The target is an anti-sigma factor antagonist from Bacteria candidate phyla.

Target sequence: MSTQLSIAFGESPDPAVKVVTLTGEMDEISLETLKNQMDPVLNDSAIKAVIFDLQNLSFINSKGIGYLVAVHTHLAKDHRKLLLARAQEAVMDVISLVGLTSIIPHFESPEKAFQGAL

Starting nanobody, numbered sequentially along the chain: QVQLQESGGGLVQAGGSLRLSCAASGITISSNNNAWYRQTPGKQRERIAIIFKDGIIHYVDSVKGRFTISRDDAKNTMYLQMNSLIPEDTAVYYCNLIRWRGGKWETFWGRGTQVTVSS

In silico complex, binder last:
Amino acid sequence: MSTQLSIAFGESPDPAVKVVTLTGEMDEISLETLKNQMDPVLNDSAIKAVIFDLQNLSFINSKGIGYLVAVHTHLAKDHRKLLLARAQEAVMDVISLVGLTSIIPHFESPEKAFQGAL
Amino acid sequence: QVQLQESGGGLVQAGGSLRLSCAASGITISSNNNAWYRQTPGKQRERIAIIFKDGIIHYVDSVKGRFTISRDDAKNTMYLQMNSLIPEDTAVYYCNLIRWRGGKWETFWGRGTQVTVSS
């Protein structure tokens, strides 16, 4: 199985802002692990914003996009934010084609995404 | 070696004003993001104001319109002007500097200065 996704939880300067680094490929095969690891973060009301750092994400398909929308929708119910950072060209092309950045903002760096989370 | 030193805290009557200063050494304030936090006993530190290196400023609602963050690049110093103080503003105030470097966040804190607002 060539589809692997590594999930790393990083620190940000604010405990209410969680940085999650995604490495590999985001599709229906890898998503179950991601959903399971994200559930505690998404259900923690002290976390007001989540930044997915996509620098090392090489691939995303329609199932991966659907998950990003689901996370956004879940967080938005409590006025919490999902933000994206550093998508590579291939991933950014998919994100742009489906118009995702009109509802989930994308930033050139985690530093800019942190600014957007506030 | 990075050091941040707050000054300007003290006792003030409700409705009064104070100006906090944070002098930095070993790092340039204007090239980084700079913030003020406060903490009351038994509560987590709360970021109340931040000035980003591009000059964009954000305040929490509880201080917006009363507090002003600023910096003086020539003195490498950040300020917090606090007007219309209320007893709920009583806290230890910390200056904070946040730097994204080498793929990592670096966070620097001052030692804090006490602000006490009496009724």
């Amino acid at each position: 199985m060539s589809t692997q996704l590594s999930i790393a939880f990083g620190e940000s300067p604010d405990p209410a802002v969680k940085v999650v680094t995604l490495t590999g490929e985001m599709d229906e095969i890898s998503l179950e692990t991601l959903k399971n690891q994200m559930d505690p973060v998404l259900n923690d009301s002290a976390i007001k914003a989540v930044i997915f750092d996509l620098q090392n994400l090489s691939f995303i398909n329609s199932k991966g996009i659907g998950y990003l929308v689901a996370v956004h929708t879940h967080l938005a119910k409590d006025h919490r934010k999902l933000l994206l950072a550093r998508a590579q060209e291939a991933v950014m092309d998919v994100i742009s084609l489906v118009g995702l950045t009109s509802i989930i903002p994308h930033f050139e760096s985690p530093e800019k995404a942190f600014q957007g989370a506030l | 070696q990075v050091q941040l030193q707050e000054s300007g805290g003290g006792l003030v009557q409700a409705g009064g004003s104070l100006r906090l200063s944070c002098a930095a050494s070993g790092i340039t304030i204007s090239s980084n993001n700079n913030a003020w936090y406060r903490q009351t006993p038994g509560k987590q530190r709360e970021r109340i104001a931040i000035i980003f290196k591009d000059g964009i400023i954000h305040y929490v609602d509880s201080v917006k319109g009363r507090f002003t963050i600023s910096r003086d690049d020539a003195k490498n110093t950040m300020y917090l002007q606090m007007n219309s103080l209320i007893p709920e503003d009583t806290a230890v105030y910390y200056c904070n500097l946040i730097r994204w470097r080498g793929g990592k966040w670096e966070t620097f804190w001052g030692r804090g200065t006490q602000v006490t607002v009496s009724s």

All structures and binding effects here are predictions from modelled interfaces, not measurements.

Round 1. Would we expect the nanobody edit N33H to weaken binding?

Result: No, better binding is predicted. In CDR1, histidine keeps asparagine's hydrogen bond to target E111 and also rests against that residue, which may explain the gain. Elsewhere, binder Y37 gains a hydrogen bond to target D14, and binder I98 reaches target F114. This becomes the template.

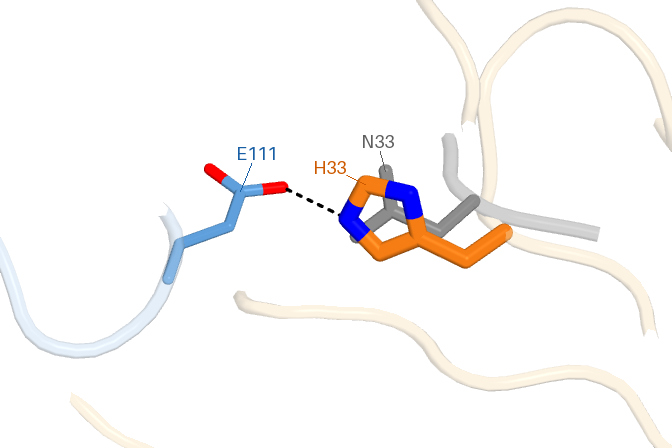
N33H beside target E111, with the old side chain gray, the new one orange and the target blue. Throughout, dashed lines are the polar contacts of just the one model drawn; the discussion ignores those that don't recur across predictions.

Round 2. Is E106S a gain or a loss for binding?

Result: A predicted gain, and it joins the template. Neither side chain at this CDR3 position holds a steady target contact, but binder Y37 now packs against target D14 and P15, and binder I50 against target F114. The effect seems indirect, perhaps from removing a negative charge facing an acidic surface.

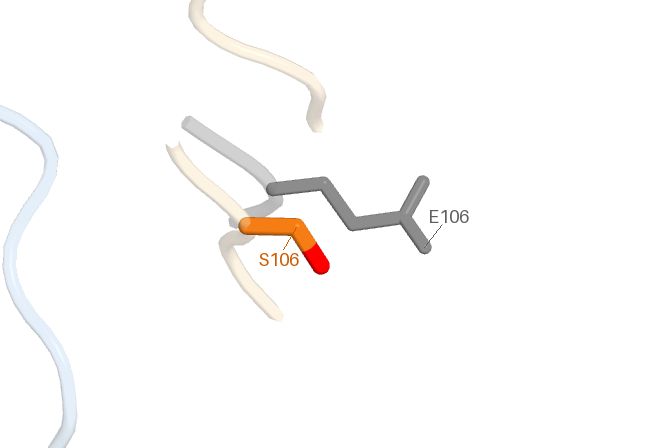
E106S, with no target residue close enough to draw.

Round 3. Is I98E expected to increase affinity?

Result: No, a large decrease is expected. In CDR3, isoleucine lies against target P13 and F114, whereas the glutamate variant cannot be placed on the target reliably. Burying a charge against these nonpolar rings is probably too costly. We keep I98.

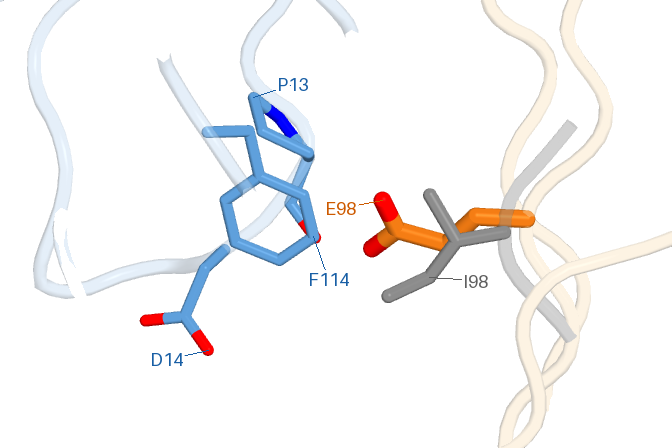
I98E laid onto the earlier pose, with target P13, D14 and F114.

Round 4. Does I98F improve affinity?

Result: No, predicted affinity is about the same. Phenylalanine covers the same P13 and F114, suggesting room for different hydrophobic shapes. Binder W105 gains a hydrogen bond to the backbone of target E11, but some surrounding packing is lost. The template stands.

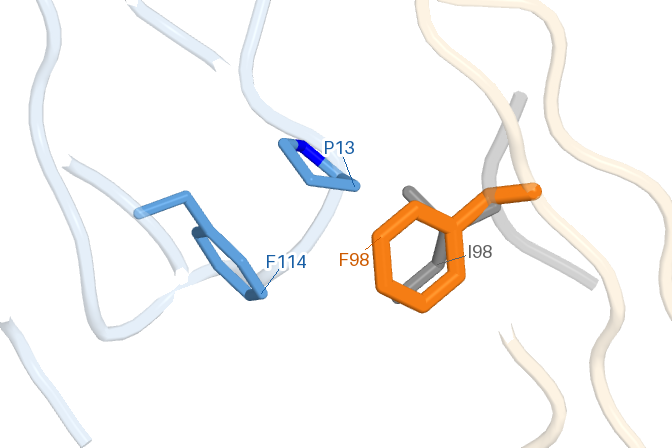
I98F with target P13 and F114.

Round 5. Can K53R be considered beneficial?

Result: No, it makes little predicted difference. Lysine and arginine at this CDR2 position both form a salt bridge with target E111, so either positive group seems to serve. K53 stays.

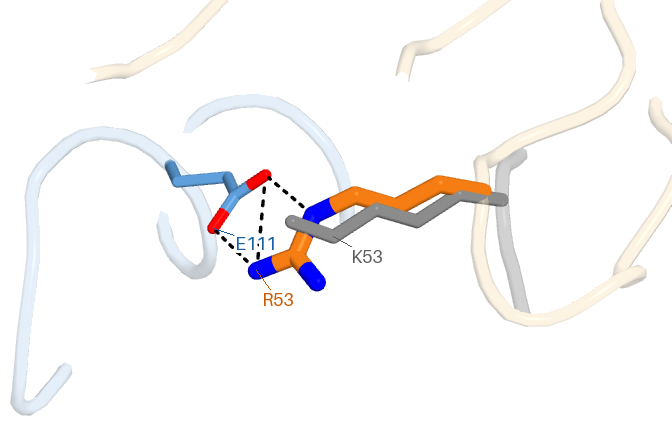
K53R with target E111.

Round 6. Should we expect H33K to bind less well than the template?

Result: Yes, much weaker binding is predicted. Lysine replaces histidine's hydrogen bond with a salt bridge to target E111, and lies against both E111 and F114. These attractive-looking contacts don't explain the loss, though a long, charged chain may be awkward to accommodate here. H33 remains.

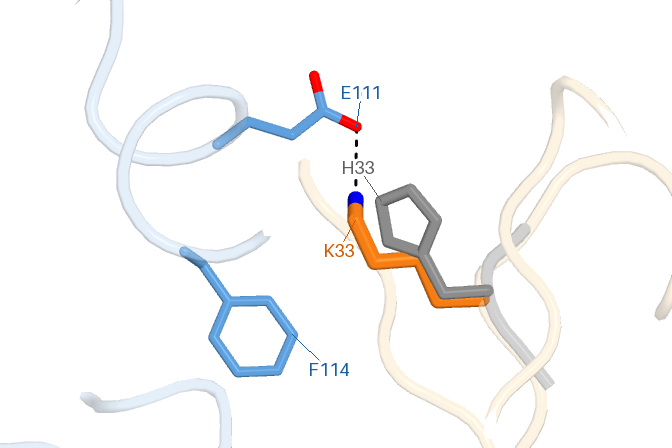
H33K with target E111 and F114.

Round 7. Does W100Y help or hurt?

Result: Neither, by prediction. Both CDR3 rings lean on target P110 and E111, so the smaller aromatic apparently supplies enough surface. The template keeps W100.

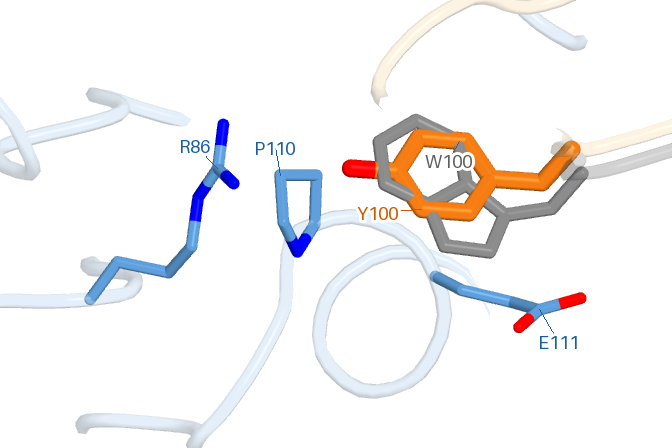
W100Y with target R86, P110 and E111.

Round 8. Is I56T likely to raise affinity?

Result: No, little change is expected. Either side chain only grazes target Q115 from CDR2, which probably leaves little to gain or lose. The edit is not kept.

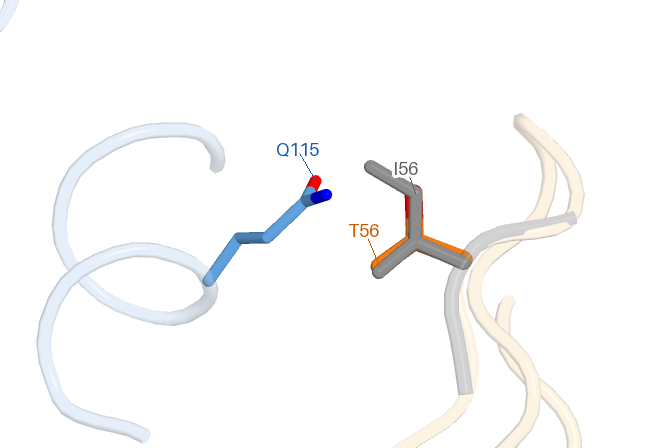
I56T with target Q115.

Round 9. Is W100R an affinity-boosting edit?

Result: No, it lowers predicted affinity. Arginine still contacts target P110 and E111, but brings a positive charge close to target R86, and binder H33 loses its hold on E111. Repulsion and the missing ring are both plausible causes. W100 stays.

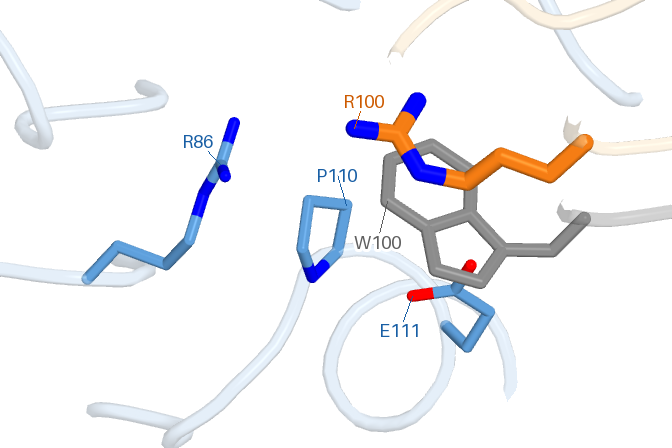
W100R with target R86, P110 and E111.

Round 10. Are I98L, W100Y and W105F beneficial together?

Result: Yes, predicted binding improves, and all three enter the template. L98 keeps target P13 and F114, while Y100 adds target S109 to P110 and E111. F105, also in CDR3, retains target E11, P13, P110 and E111, gives up S12 and F114, and reaches V19. Binder I50 loses contact with target L118.

The smaller rings may let the loop settle more closely. No single edit can take the credit, and W100Y alone was neutral.

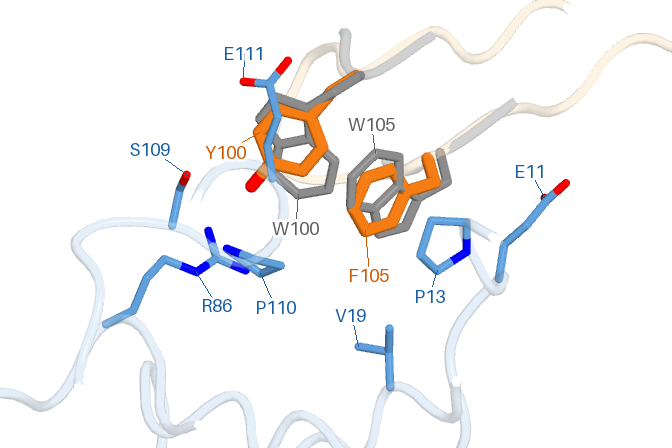
W105F and W100Y with target E11, P13, V19, R86, S109, P110 and E111.

Round 11. Would we expect Y100F, F105I and S106T together to weaken binding?

Result: Yes, the predicted loss is large. F100 keeps target E111 but trades S109 and P110 for F114. I105 holds only target E11 and P13, losing V19, P110 and E111, while T106, like serine, has no lasting contact. Reduced packing around P110 is a plausible cause, but the edits' effects cannot be separated. None is kept.

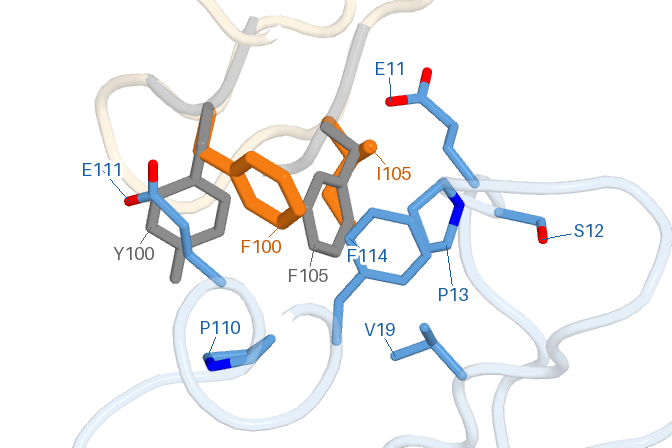
F105I and Y100F with target E11, S12, P13, V19, P110, E111 and F114.

Round 12. Do F52S, Y100D and G103Q add up to a gain or a loss?

Result: A large predicted loss, with no dependable binding arrangement. In the template, F52 in CDR2 covers target F114, Q115 and L118, Y100 covers S109 to E111, and G103 in CDR3 just brushes target R86. Removing two rings and putting an acid near E111 could each hurt, though no one edit can be blamed. The template stands.

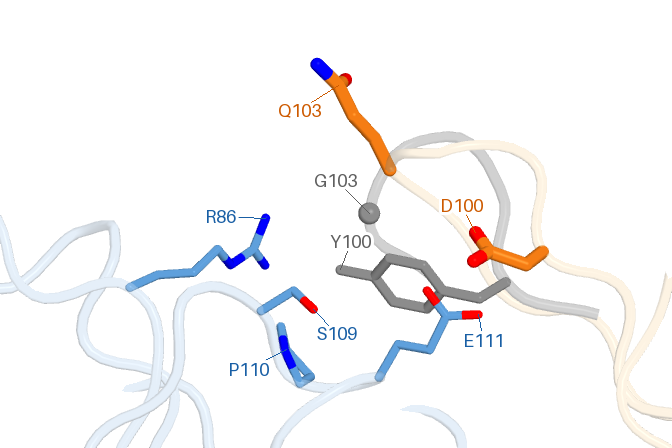
Y100D and G103Q laid onto the earlier pose, with target R86, S109, P110 and E111.

Round 13. Is F105Y expected to increase affinity?

Result: No, a sharp decrease is expected. Tyrosine makes hydrogen bonds to the target backbone at P110 and E111, but of phenylalanine's packing only P13 survives. The added hydroxyl may displace the ring from its snug seat, at a cost the new bonds don't repay. F105 stays.

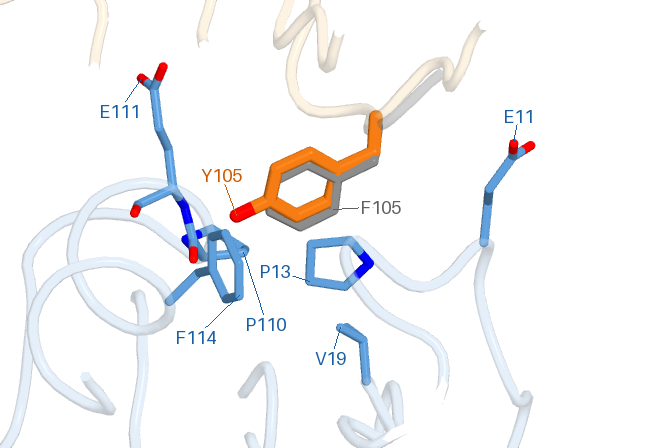
F105Y with target E11, P13, V19, P110, E111 and F114.

Round 14. Does F105A raise affinity?

Result: No, predicted affinity falls, though less than with tyrosine. Alanine touches only target P13, and binder Y100 loses target S109. Leaving this space underfilled seems less damaging than filling it with an ill-fitting polar tip. We keep F105.

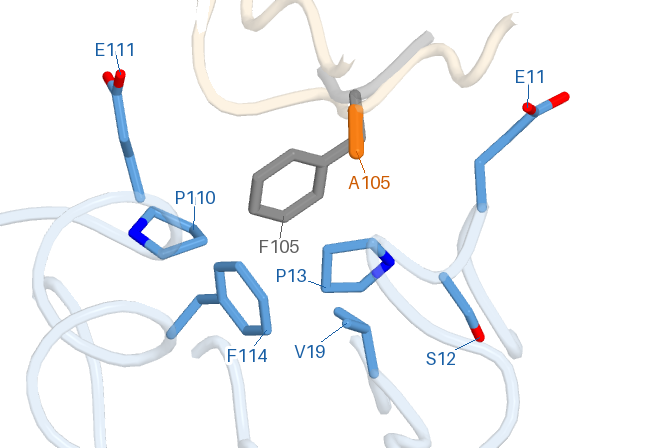
F105A with target E11, S12, P13, V19, P110, E111 and F114.

Round 15. Can H33R be counted as helpful?

Result: No, it is predicted to be strongly detrimental. Histidine hydrogen-bonds to target E111, while the arginine variant finds no convincing fit. Together with lysine, this suggests that long, positive side chains suit position 33 poorly despite the neighbouring acid. H33 remains.

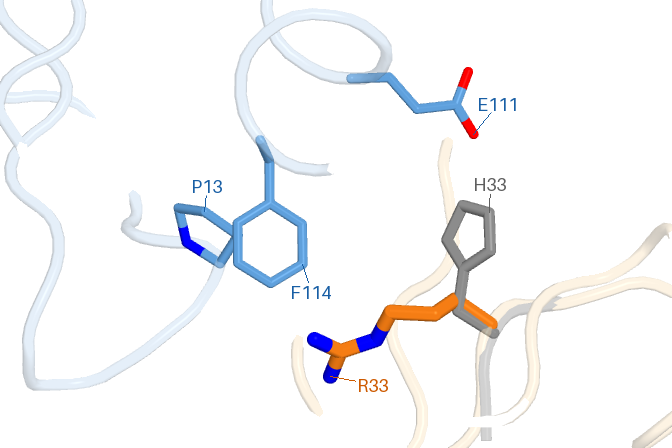
H33R laid onto the earlier pose, with target P13, E111 and F114.

Round 16. Should we expect T107E to bind less well than the template?

Result: Yes, far weaker binding is predicted. In CDR3, threonine skims target S12 and P13. Glutamate packs against P13 and binder F105 gains target F114, but framework Y37 loses its hydrogen bond to target D14 and its packing with D14 and P15. An extra acid near target E11 and D14 may unsettle this edge. T107 stays.

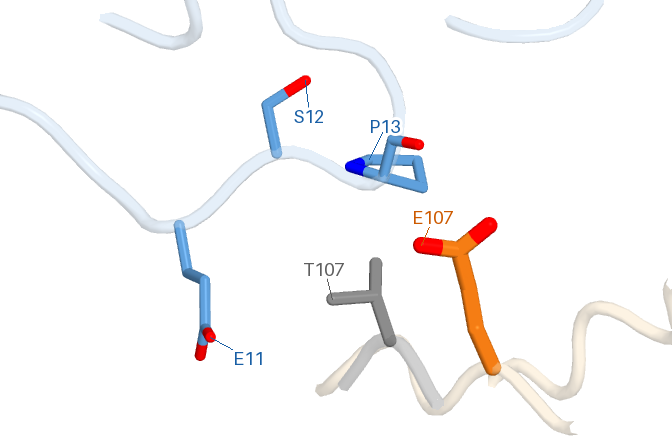
T107E with target E11, S12 and P13.

The best design is the round 10 template, carrying N33H, I98L, W100Y, W105F and E106S. It is predicted to bind far better than the start, with a confidently modelled interface.

Final sequence: QVQLQESGGGLVQAGGSLRLSCAASGITISSNHNAWYRQTPGKQRERIAIIFKDGIIHYVDSVKGRFTISRDDAKNTMYLQMNSLIPEDTAVYYCNLLRYRGGKFSTFWGRGTQVTVSS

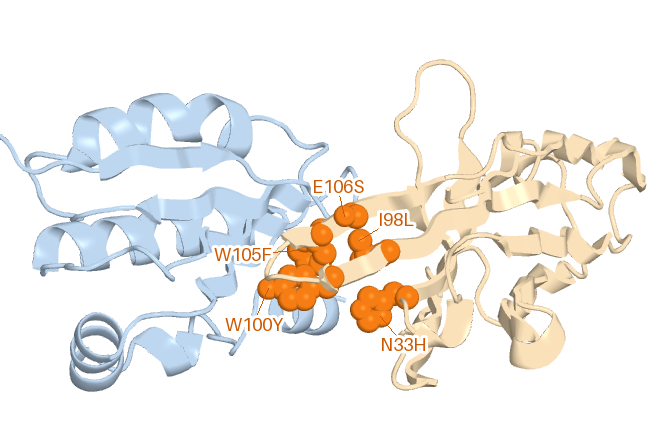
The whole final complex, with the target pale blue, the binder pale orange and side chains changed from the start as orange spheres.

So what does this target want? The predictions favor hydrophobic coverage of its P13 loop and the helix around P110 to F114. On the binder, that means a nonpolar residue at 98, an aromatic such as tyrosine or tryptophan at 100, and phenylalanine at 105, reaching target V19. Binder I50, F52 and H58 extend the coverage across target F114 to L118, though none was tested alone.

Around that core, the models favor compact histidine at binder position 33 and lysine or arginine at 53, both meeting target E111. Framework Y37 and R47 hold target D14, and binder D54 hydrogen-bonds to target Q115. At 106, serine is preferred to glutamate.

The predictions argue against glutamate at binder positions 98 and 107, lysine or arginine at 33, arginine at 100, and tyrosine or alanine at 105. A new salt bridge or hydrogen bond is no guarantee of improvement here, especially when it costs close packing.